# Tuning a minibinder for a sigma factor domain

The target is an RNA polymerase sigma factor 70 region 4 type 2 domain-containing protein from Flavonifractor sp. An91, possibly just one domain of it.

Target sequence: MPGPSLDDHLLQTERLERLAEVWDLLPEDDQLLLEGKYILGQEDTELADMLGCKASSIRMKLTRARRRAFQLMNEEADHSL

Starting minibinder, 77 residues: MRRERREKLREFRRLAEEFIDRLKKALDEEGLDEEDVSVIVQLFSLYIARKFGVSKDEVVDFANEAHESLAEYRAKR

Co-folded model of the target and the binder:
């Protein structure tokens, strides 16, 4: 199997730049959820307190936030064709 | 300065290790799929690139290593 490829490097570079371009298009709550959970390691109760919602709804909100971010990243990529 | 760059690289490596461990726990607890992992890895990469001034190449190398580590972890489940 070949080692790490330059194509993989270019792909991840393009994905990084794509997310940077679309990040501000995400709703503020999505930004807070994704950063708080995955970057800062906050618990669901902390996230719920920040958003003023029930902790039991955080899983669904995180799922929706991840999906919106992915859609924005891929809509930009698909438009090149 | 060279010393400041070395300190940033050590802090980047420390944060990267903690992030990978946290993401493995999230895989187990949340049932994340490949699309979820792609978003989360790129989110961390963007955060690091903006906060630490680490080169794009180093951040991209981390992103590739993270995907490999997570794929290996999934295969063991």
């Amino acid at each position: 199997m070949p080692g790490p490829s330059l194509d993989d490097h270019l792909l991840q570079t393009e994905r990084l730049e794509r997310l940077a371009e679309v990040w501000d298009l995400l709703p503020e709550d999505d930004q807070l959820l994704l950063e708080g959970k995955y970057i800062l390691g906050q618990e669901d109760t902390e996230l719920a307190d920040m958003l003023g919602c029930k902790a039991s709804s955080i899983r669904m909100k995180l799922t929706r936030a991840r999906r919106r971010a992915f859609q924005l990243m891929n809509e930009e990529a698909d438009h090149s064709l | 300065m060279r010393r400041e760059r070395r300190e940033k690289l050590r802090e980047f490596r420390r944060l990267a290790e903690e992030f990978i461990d946290r993401l493995k726990k999230a895989l187990d607890e949340e049932g994340l799929d490949e699309e979820d992992v792609s978003v989360i890895v790129q989110l961390f990469s963007l955060y690091i690139a903006r906060k630490f001034g680490v080169s794009k190449d180093e951040v991209v190398d981390f992103a590739n290593e993270a995907h490999e580590s997570l794929a290996e972890y999934r295969a063991k489940r």

The site is mostly helical. Binder helix 2 lies along a hydrophobic surface that includes target L16, L19, W23, Y38, I39 and F70. Helix 1 meets target Y38, I39 and R66, while helix 3 reaches target H9, Q12 and E17.

All structures and outcomes here are computed rather than measured, so read every effect on binding as a prediction. Each round mutates the best design so far, called the reference, and mutations always name binder residues.

## Round 1

Q: What does R22G/L43S/F44L do to the starting design?

A: It is predicted to diminish binding greatly. Binder R22 hydrogen-bonds to the backbone of target I39 and rests against G41, whereas glycine makes no lasting contact. Binder L43 spans target W23, L34 and I39, but serine reaches only W23. These losses probably outweigh the contact that the new L44 adds with target Y38.

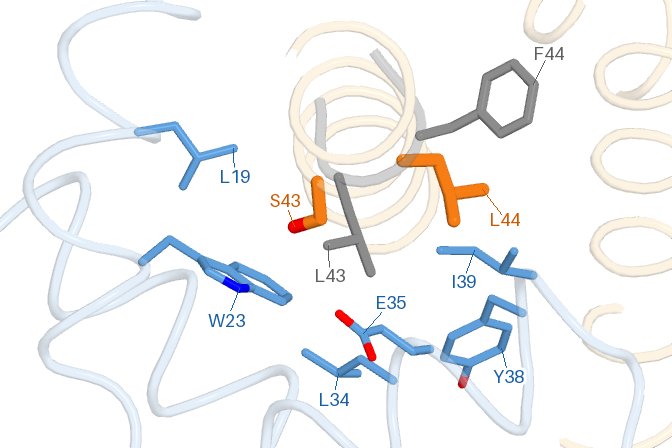
L43S and F44L near target W23, L34, Y38 and I39, with old side chains gray, new ones orange and target residues blue. The close-ups each come from a single predicted structure, whose polar contacts are dashed; the text goes by what most predictions agree on, which may be fewer bonds.

## Round 2

Q: How does E35M/L43F/F44Y, entirely within helix 2, compare?

A: This set is predicted to diminish binding sharply. Binder positions 35 and 44 keep their partners, but F43 leaves target I39 and reaches A69 and M73. Binder L46, V60 and D61 each lose a contact, so the larger rings may disturb how the helices sit.

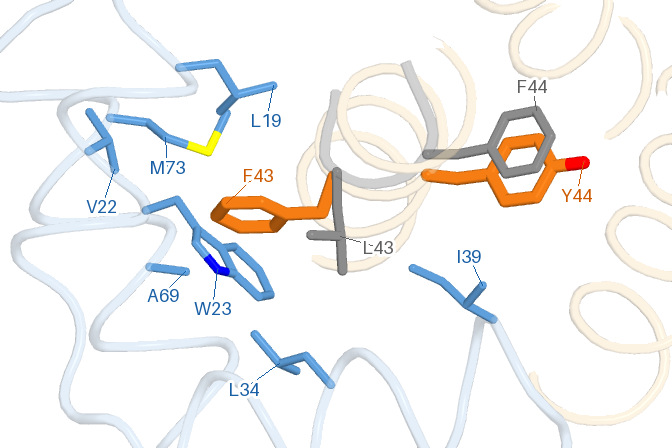
L43F and F44Y among target W23, L34, I39, A69 and M73.

## Round 3

Q: What follows from R22N/L46E?

A: The pair is predicted to diminish binding. Asparagine, like glycine, makes none of binder R22's contacts. At position 46, glutamate loses target L16 and sets a charge against nonpolar L19 and A20, where shedding water is likely costly. Either mutation could be responsible.

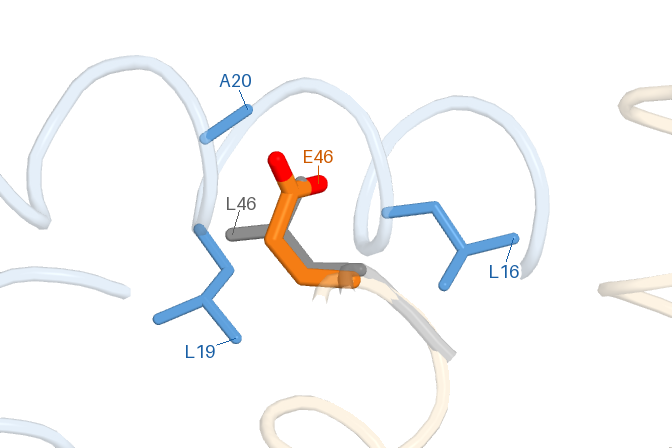
L46E beside target L16, L19 and A20.

## Round 4

Q: E35Q/F44I/D57N removes two negative charges and a ring. What happens?

A: Predicted binding is essentially unchanged, and the starting design remains the reference. Binder Q35 still meets target F70, I44 still meets target I39, and position 57 only grazes target H9 either way. Neither these charges nor the ring appears essential.

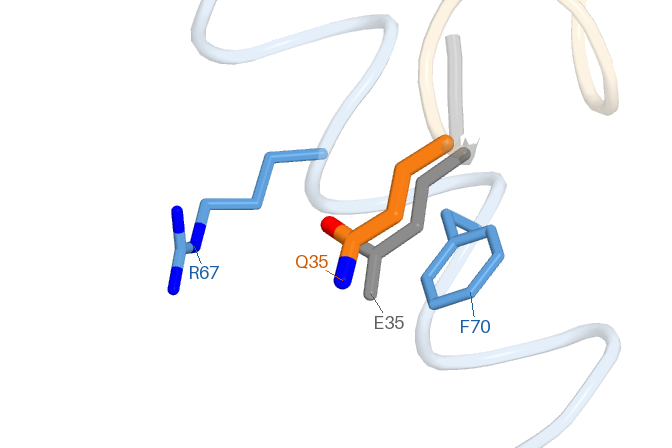
E35Q next to target R67 and F70.

## Round 5

Q: How does the design respond to S45K/R50Y/D61H?

A: These mutations are predicted to diminish binding. Histidine drops binder D61's hydrogen bond to target H9, and Y50 has no stable partner. Binder K45 settles against target L16, while neighboring L46 loses target L16 and L19. The long lysine may gain its contact at the leucine's expense.

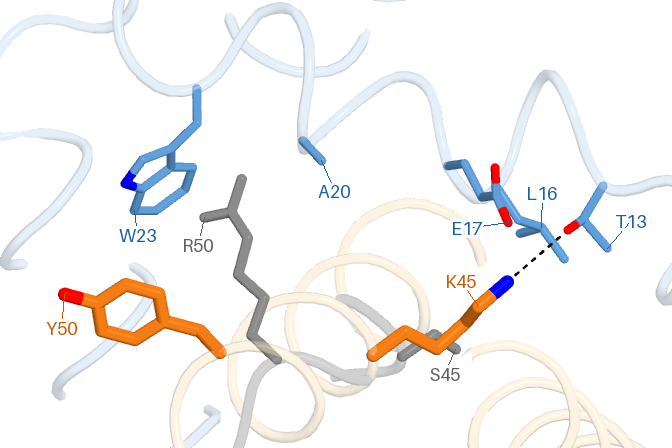
S45K and R50Y with target L16, A20 and W23.

## Round 6

Q: What is the effect of E35D/A49I/N64A?

A: It is predicted to boost binding, and all three mutations enter the reference. In helix 2, I49 reaches target L16, which alanine did not, plausibly burying more hydrophobic surface. Binder D35 retains target F70. In helix 3, A64 gives up only faint contacts with target D8 and H9. The individual contributions cannot be separated.

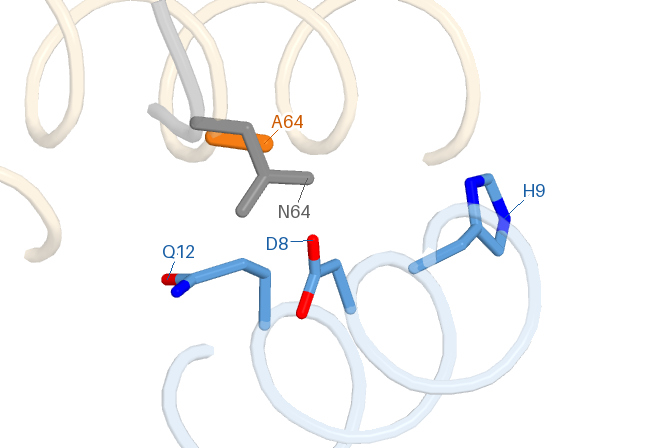
N64A near target D8, H9 and Q12.

## Round 7

Q: Where does D35I/L43K/Y47W leave the design?

A: Binding is predicted to stay about level, so the reference stands. Binder K43 loses target L34 but keeps W23, E35 and I39. Its long carbon stem may partly mimic leucine, with target E35 accommodating the charge. Binder W47 adds a hydrogen bond to that glutamate, a possible compensation, and I35 still touches target F70.

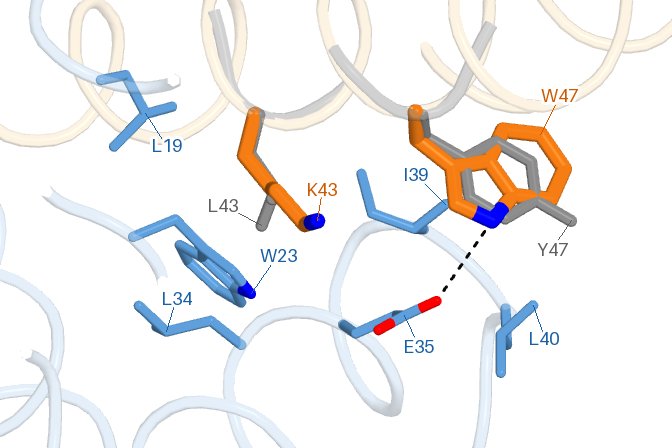
L43K and Y47W facing target W23, L34, E35 and I39.

## Round 8

Q: What if D36T/L46V puts two beta-branched residues into helix 2?

A: The change is predicted to diminish binding substantially. Threonine still touches target R66 but cannot replace binder D36's salt bridge. Valine, shorter than leucine, keeps target L19 and A20 but misses W23. Lost charge pairing and lost reach are both plausible causes.

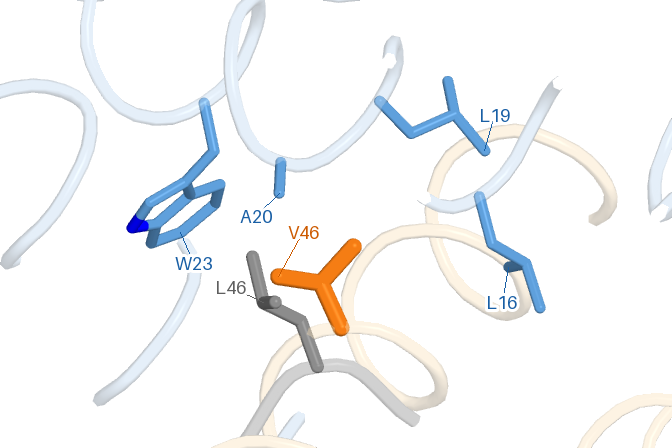
L46V alongside target L16, L19, A20 and W23.

## Round 9

Q: How does the chemically conservative S38T/I40L fare?

A: The pair is predicted to boost binding and is carried forward. Binder S38 only brushed target R15, whereas threonine, with its extra methyl group, rests against both R15 and F70. Binder L40 keeps isoleucine's partners, target Y38 and R66. Helix 1 also gains hydrogen bonds, from R22 to the backbone of target Y38 and from the E29 backbone to target R59, suggesting a closer overall fit.

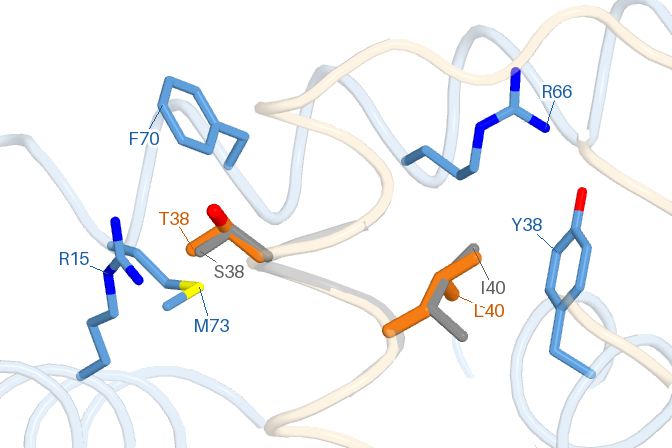
I40L and S38T with target R15, Y38, R66 and F70.

## Round 10

Q: What comes of F19M/D35E/T38S?

A: It is predicted to diminish binding greatly. Binder M19 and E35 keep their predecessors' partners, but returning to serine undoes the packing against target R15 and F70. Binder R22 also loses target Y38 and G41, perhaps because the ring of nearby F19 had helped position it.

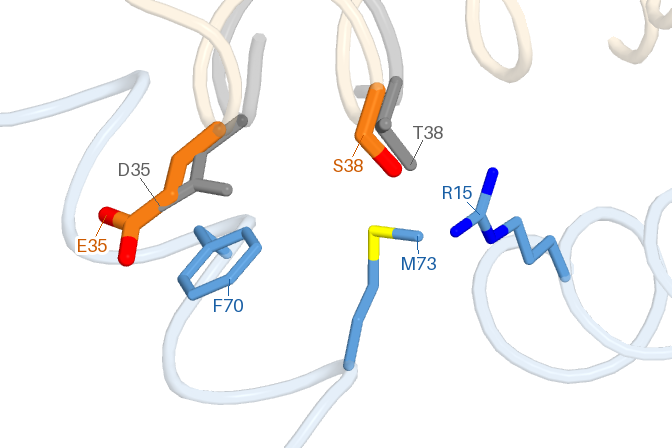
T38S and D35E near target R15, F70 and M73.

## Round 11

Q: What does S45K/H67Q do?

A: Together these are predicted to diminish binding steeply. Lysine again meets target L16, and again a neighbor, now binder Q42, loses it. Position 67 has only glancing contacts before and after, yet elsewhere in helix 3, V60 loses target T13 and D61 loses its hydrogen bond to target H9. Crowding by lysine would fit both S45K rounds, though neither tests it alone.

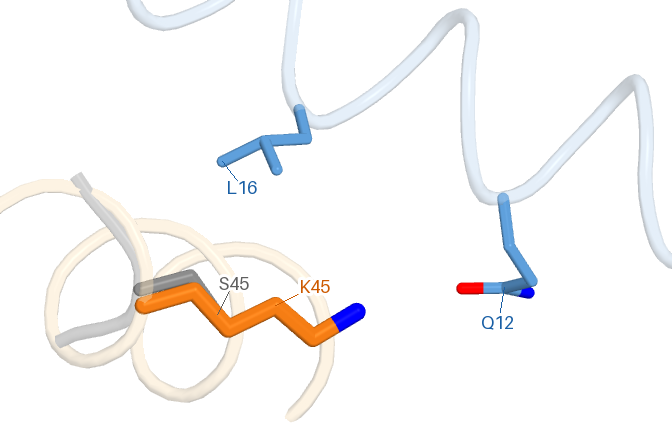
S45K beside target Q12 and L16.

## Round 12

Q: How does F19M/R22Q/A26K, all in helix 1, turn out?

A: The trio is predicted to diminish binding by a wide margin. Glutamine loses binder R22's hydrogen bonds to the backbone of target Y38 and I39, and M19 no longer holds target I39. Binder K26 does contact target Y38, but it brings a positive charge close to target K37, which probably repels it.

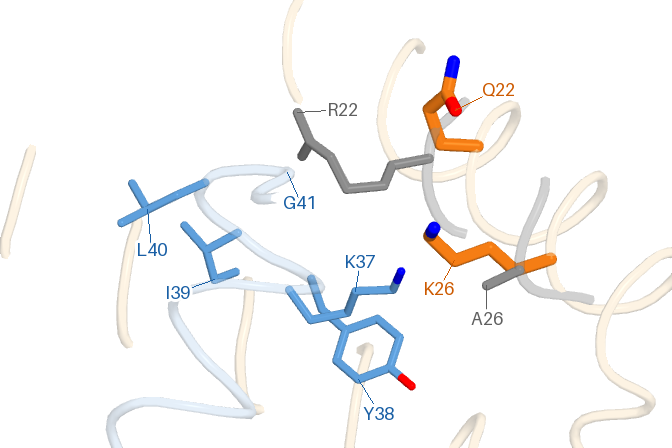
R22Q and A26K opposite target K37, Y38, I39 and G41.

## Round 13

Q: What happens when L40Y/L46W exchanges two leucines for aromatics?

A: The exchange is predicted to diminish binding strongly. Binder Y40 keeps target Y38 but loses R66, and W46 trades target L16 and L19 for W23. Binder E29, E30 and L32 lose contacts too, which suggests that the rings are too bulky to sit as the leucines did.

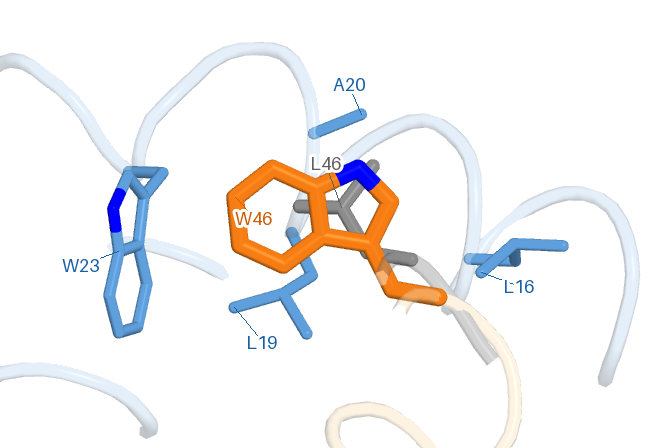
L46W among target L16, L19, A20 and W23.

## Round 14

Q: What should we expect from F44A/A63L/H67Q?

A: This combination is predicted to diminish binding greatly. Alanine at 44 hardly reaches target I39, and L63, although larger than alanine, makes less contact with target Q12. Binder Q67 gains a hydrogen bond to target Q12, apparently too little to offset the lost packing, which includes binder T38 against target F70.

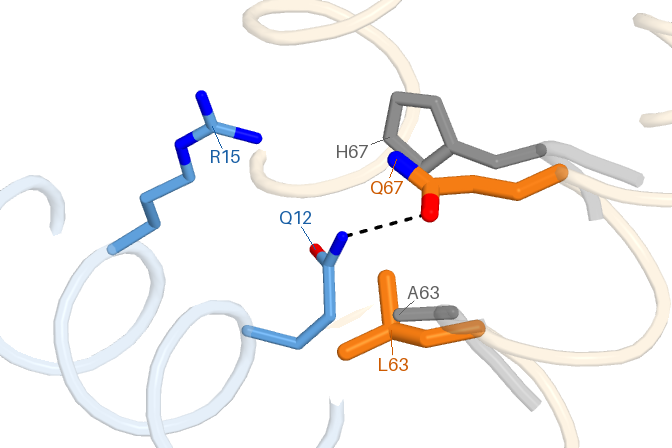
H67Q and A63L near target Q12 and R15.

## Round 15

Q: How does L23W/A64L compare with the reference?

A: It is predicted to diminish binding sharply, although both residues gain contacts. Binder W23 hydrogen-bonds to the backbone of target Y38, and L64 moves from target P4 to D8, H9 and Q12. However, binder R22 loses target Y38 and binder L40 loses target R66. The added bulk may displace interactions worth more than those it creates.

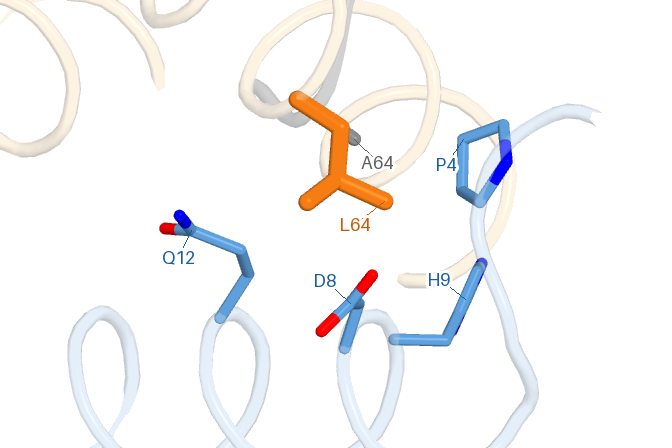
A64L with target P4, D8, H9 and Q12.

## Round 16

Q: What results from L43F/Y47H/A64G?

A: The set is predicted to diminish binding. Binder F43 and H47 retain the same partners, so the contacts explain little there. Glycine at 64 loses target P4 and, being a poor helix former, may also loosen helix 3.

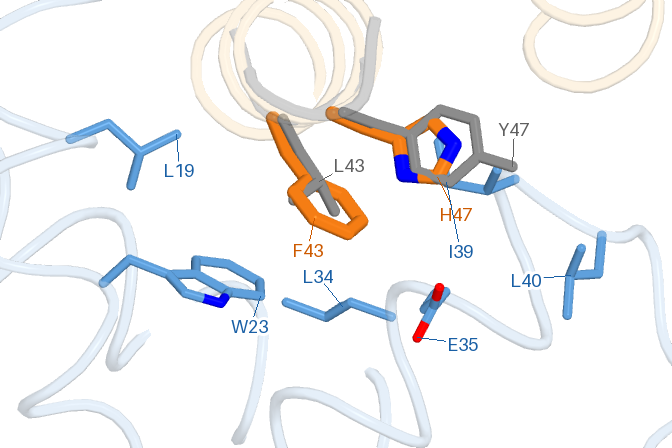
L43F and Y47H facing target W23, L34, E35 and I39.

## Round 17

Q: What is the outcome of Q42S/E65R/A71M?

A: It is predicted to boost binding and becomes the reference. Serine keeps target L19 but gives up R15, L16 and the hydrogen bond to Q12. Meanwhile, binder L43 gains target L19, binder S45 gains target L16, and binder L23 gains target Y38, so a smaller residue at 42 may let the surfaces settle together. In helix 3, R65 reaches target P4 and could also contribute, while M71 makes no consistent contact.

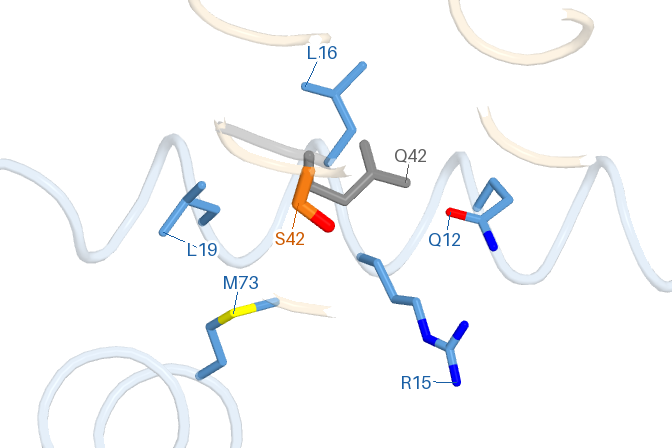
Q42S near target Q12, R15, L16 and L19.

## Round 18

Q: What does L32N/L40A bring?

A: The pair is predicted to diminish binding and is not kept. Both binder leucines lie against target R66. In the loop, N32 substitutes a hydrogen bond, while A40 retains only target Y38. Binder E30 also exchanges its contacts with target Y38 for a salt bridge to K37. The arginine seems to favor nonpolar neighbors along its stem.

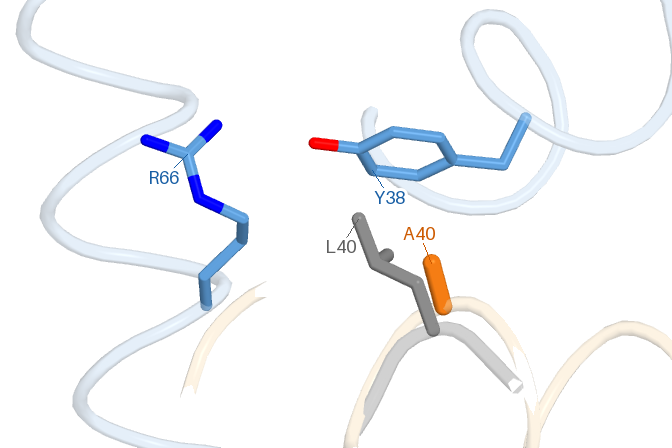
L40A beside target Y38 and R66.

## What the predictions favor

The best design comes from round 17. It carries E35D/S38T/I40L/Q42S/A49I/N64A/E65R/A71M, which together are predicted to boost binding greatly over the start, and its interface is modelled with confidence.

Final sequence: MRRERREKLREFRRLAEEFIDRLKKALDEEGLDEDDVTVLVSLFSLYIIRKFGVSKDEVVDFAARAHESLMEYRAKR

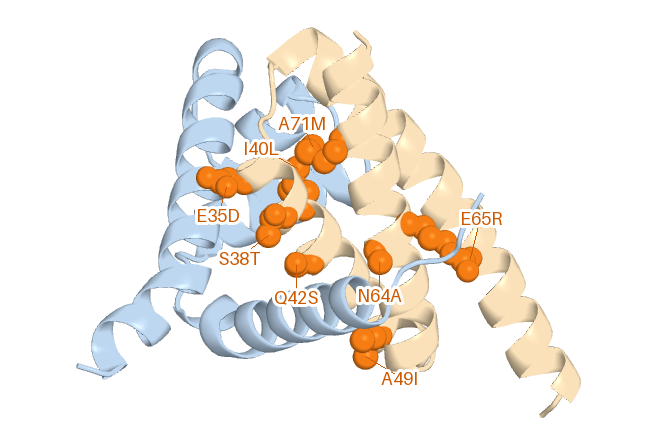
The final complex, with the target pale blue, the binder pale orange and side chains that differ from the start as orange spheres.

Because mutations always come in groups, preferences at single positions are inferences. The predictions favor a hydrophobic face on helix 2, built from medium-sized aliphatic side chains: leucine at 40 against target Y38 and R66, at 43 against target W23, L34 and I39, and at 46 against target L16, L19 and A20. Binder T38 and I49 extend this face, while F44 and Y47 cover target I39. Isoleucine at 44 and lysine at 43 are each tolerated in one combination, and position 35 touches target F70 with every side chain tried.

Around that face, they favor binder R22 bonding to the backbone of target Y38 and I39, acidic E30 and D36 pairing with target R66, and nonpolar L32 alongside that arginine. On helix 3, K56 pairs with target E17 and D61 bonds to target H9. Small residues appear to suit binder positions 42, 45, 63 and 64, though glycine at 64 is not favored.

The predictions argue against shortening binder R22, removing the charge at 36, placing rings at 40, 43 or 46, or trimming 40, 43, 44 or 46 to small side chains. They also disfavor glutamate at 46 and lysine at 26 or 45. Above all, they favor side chains that fit the target while leaving their neighbors' main contacts in place.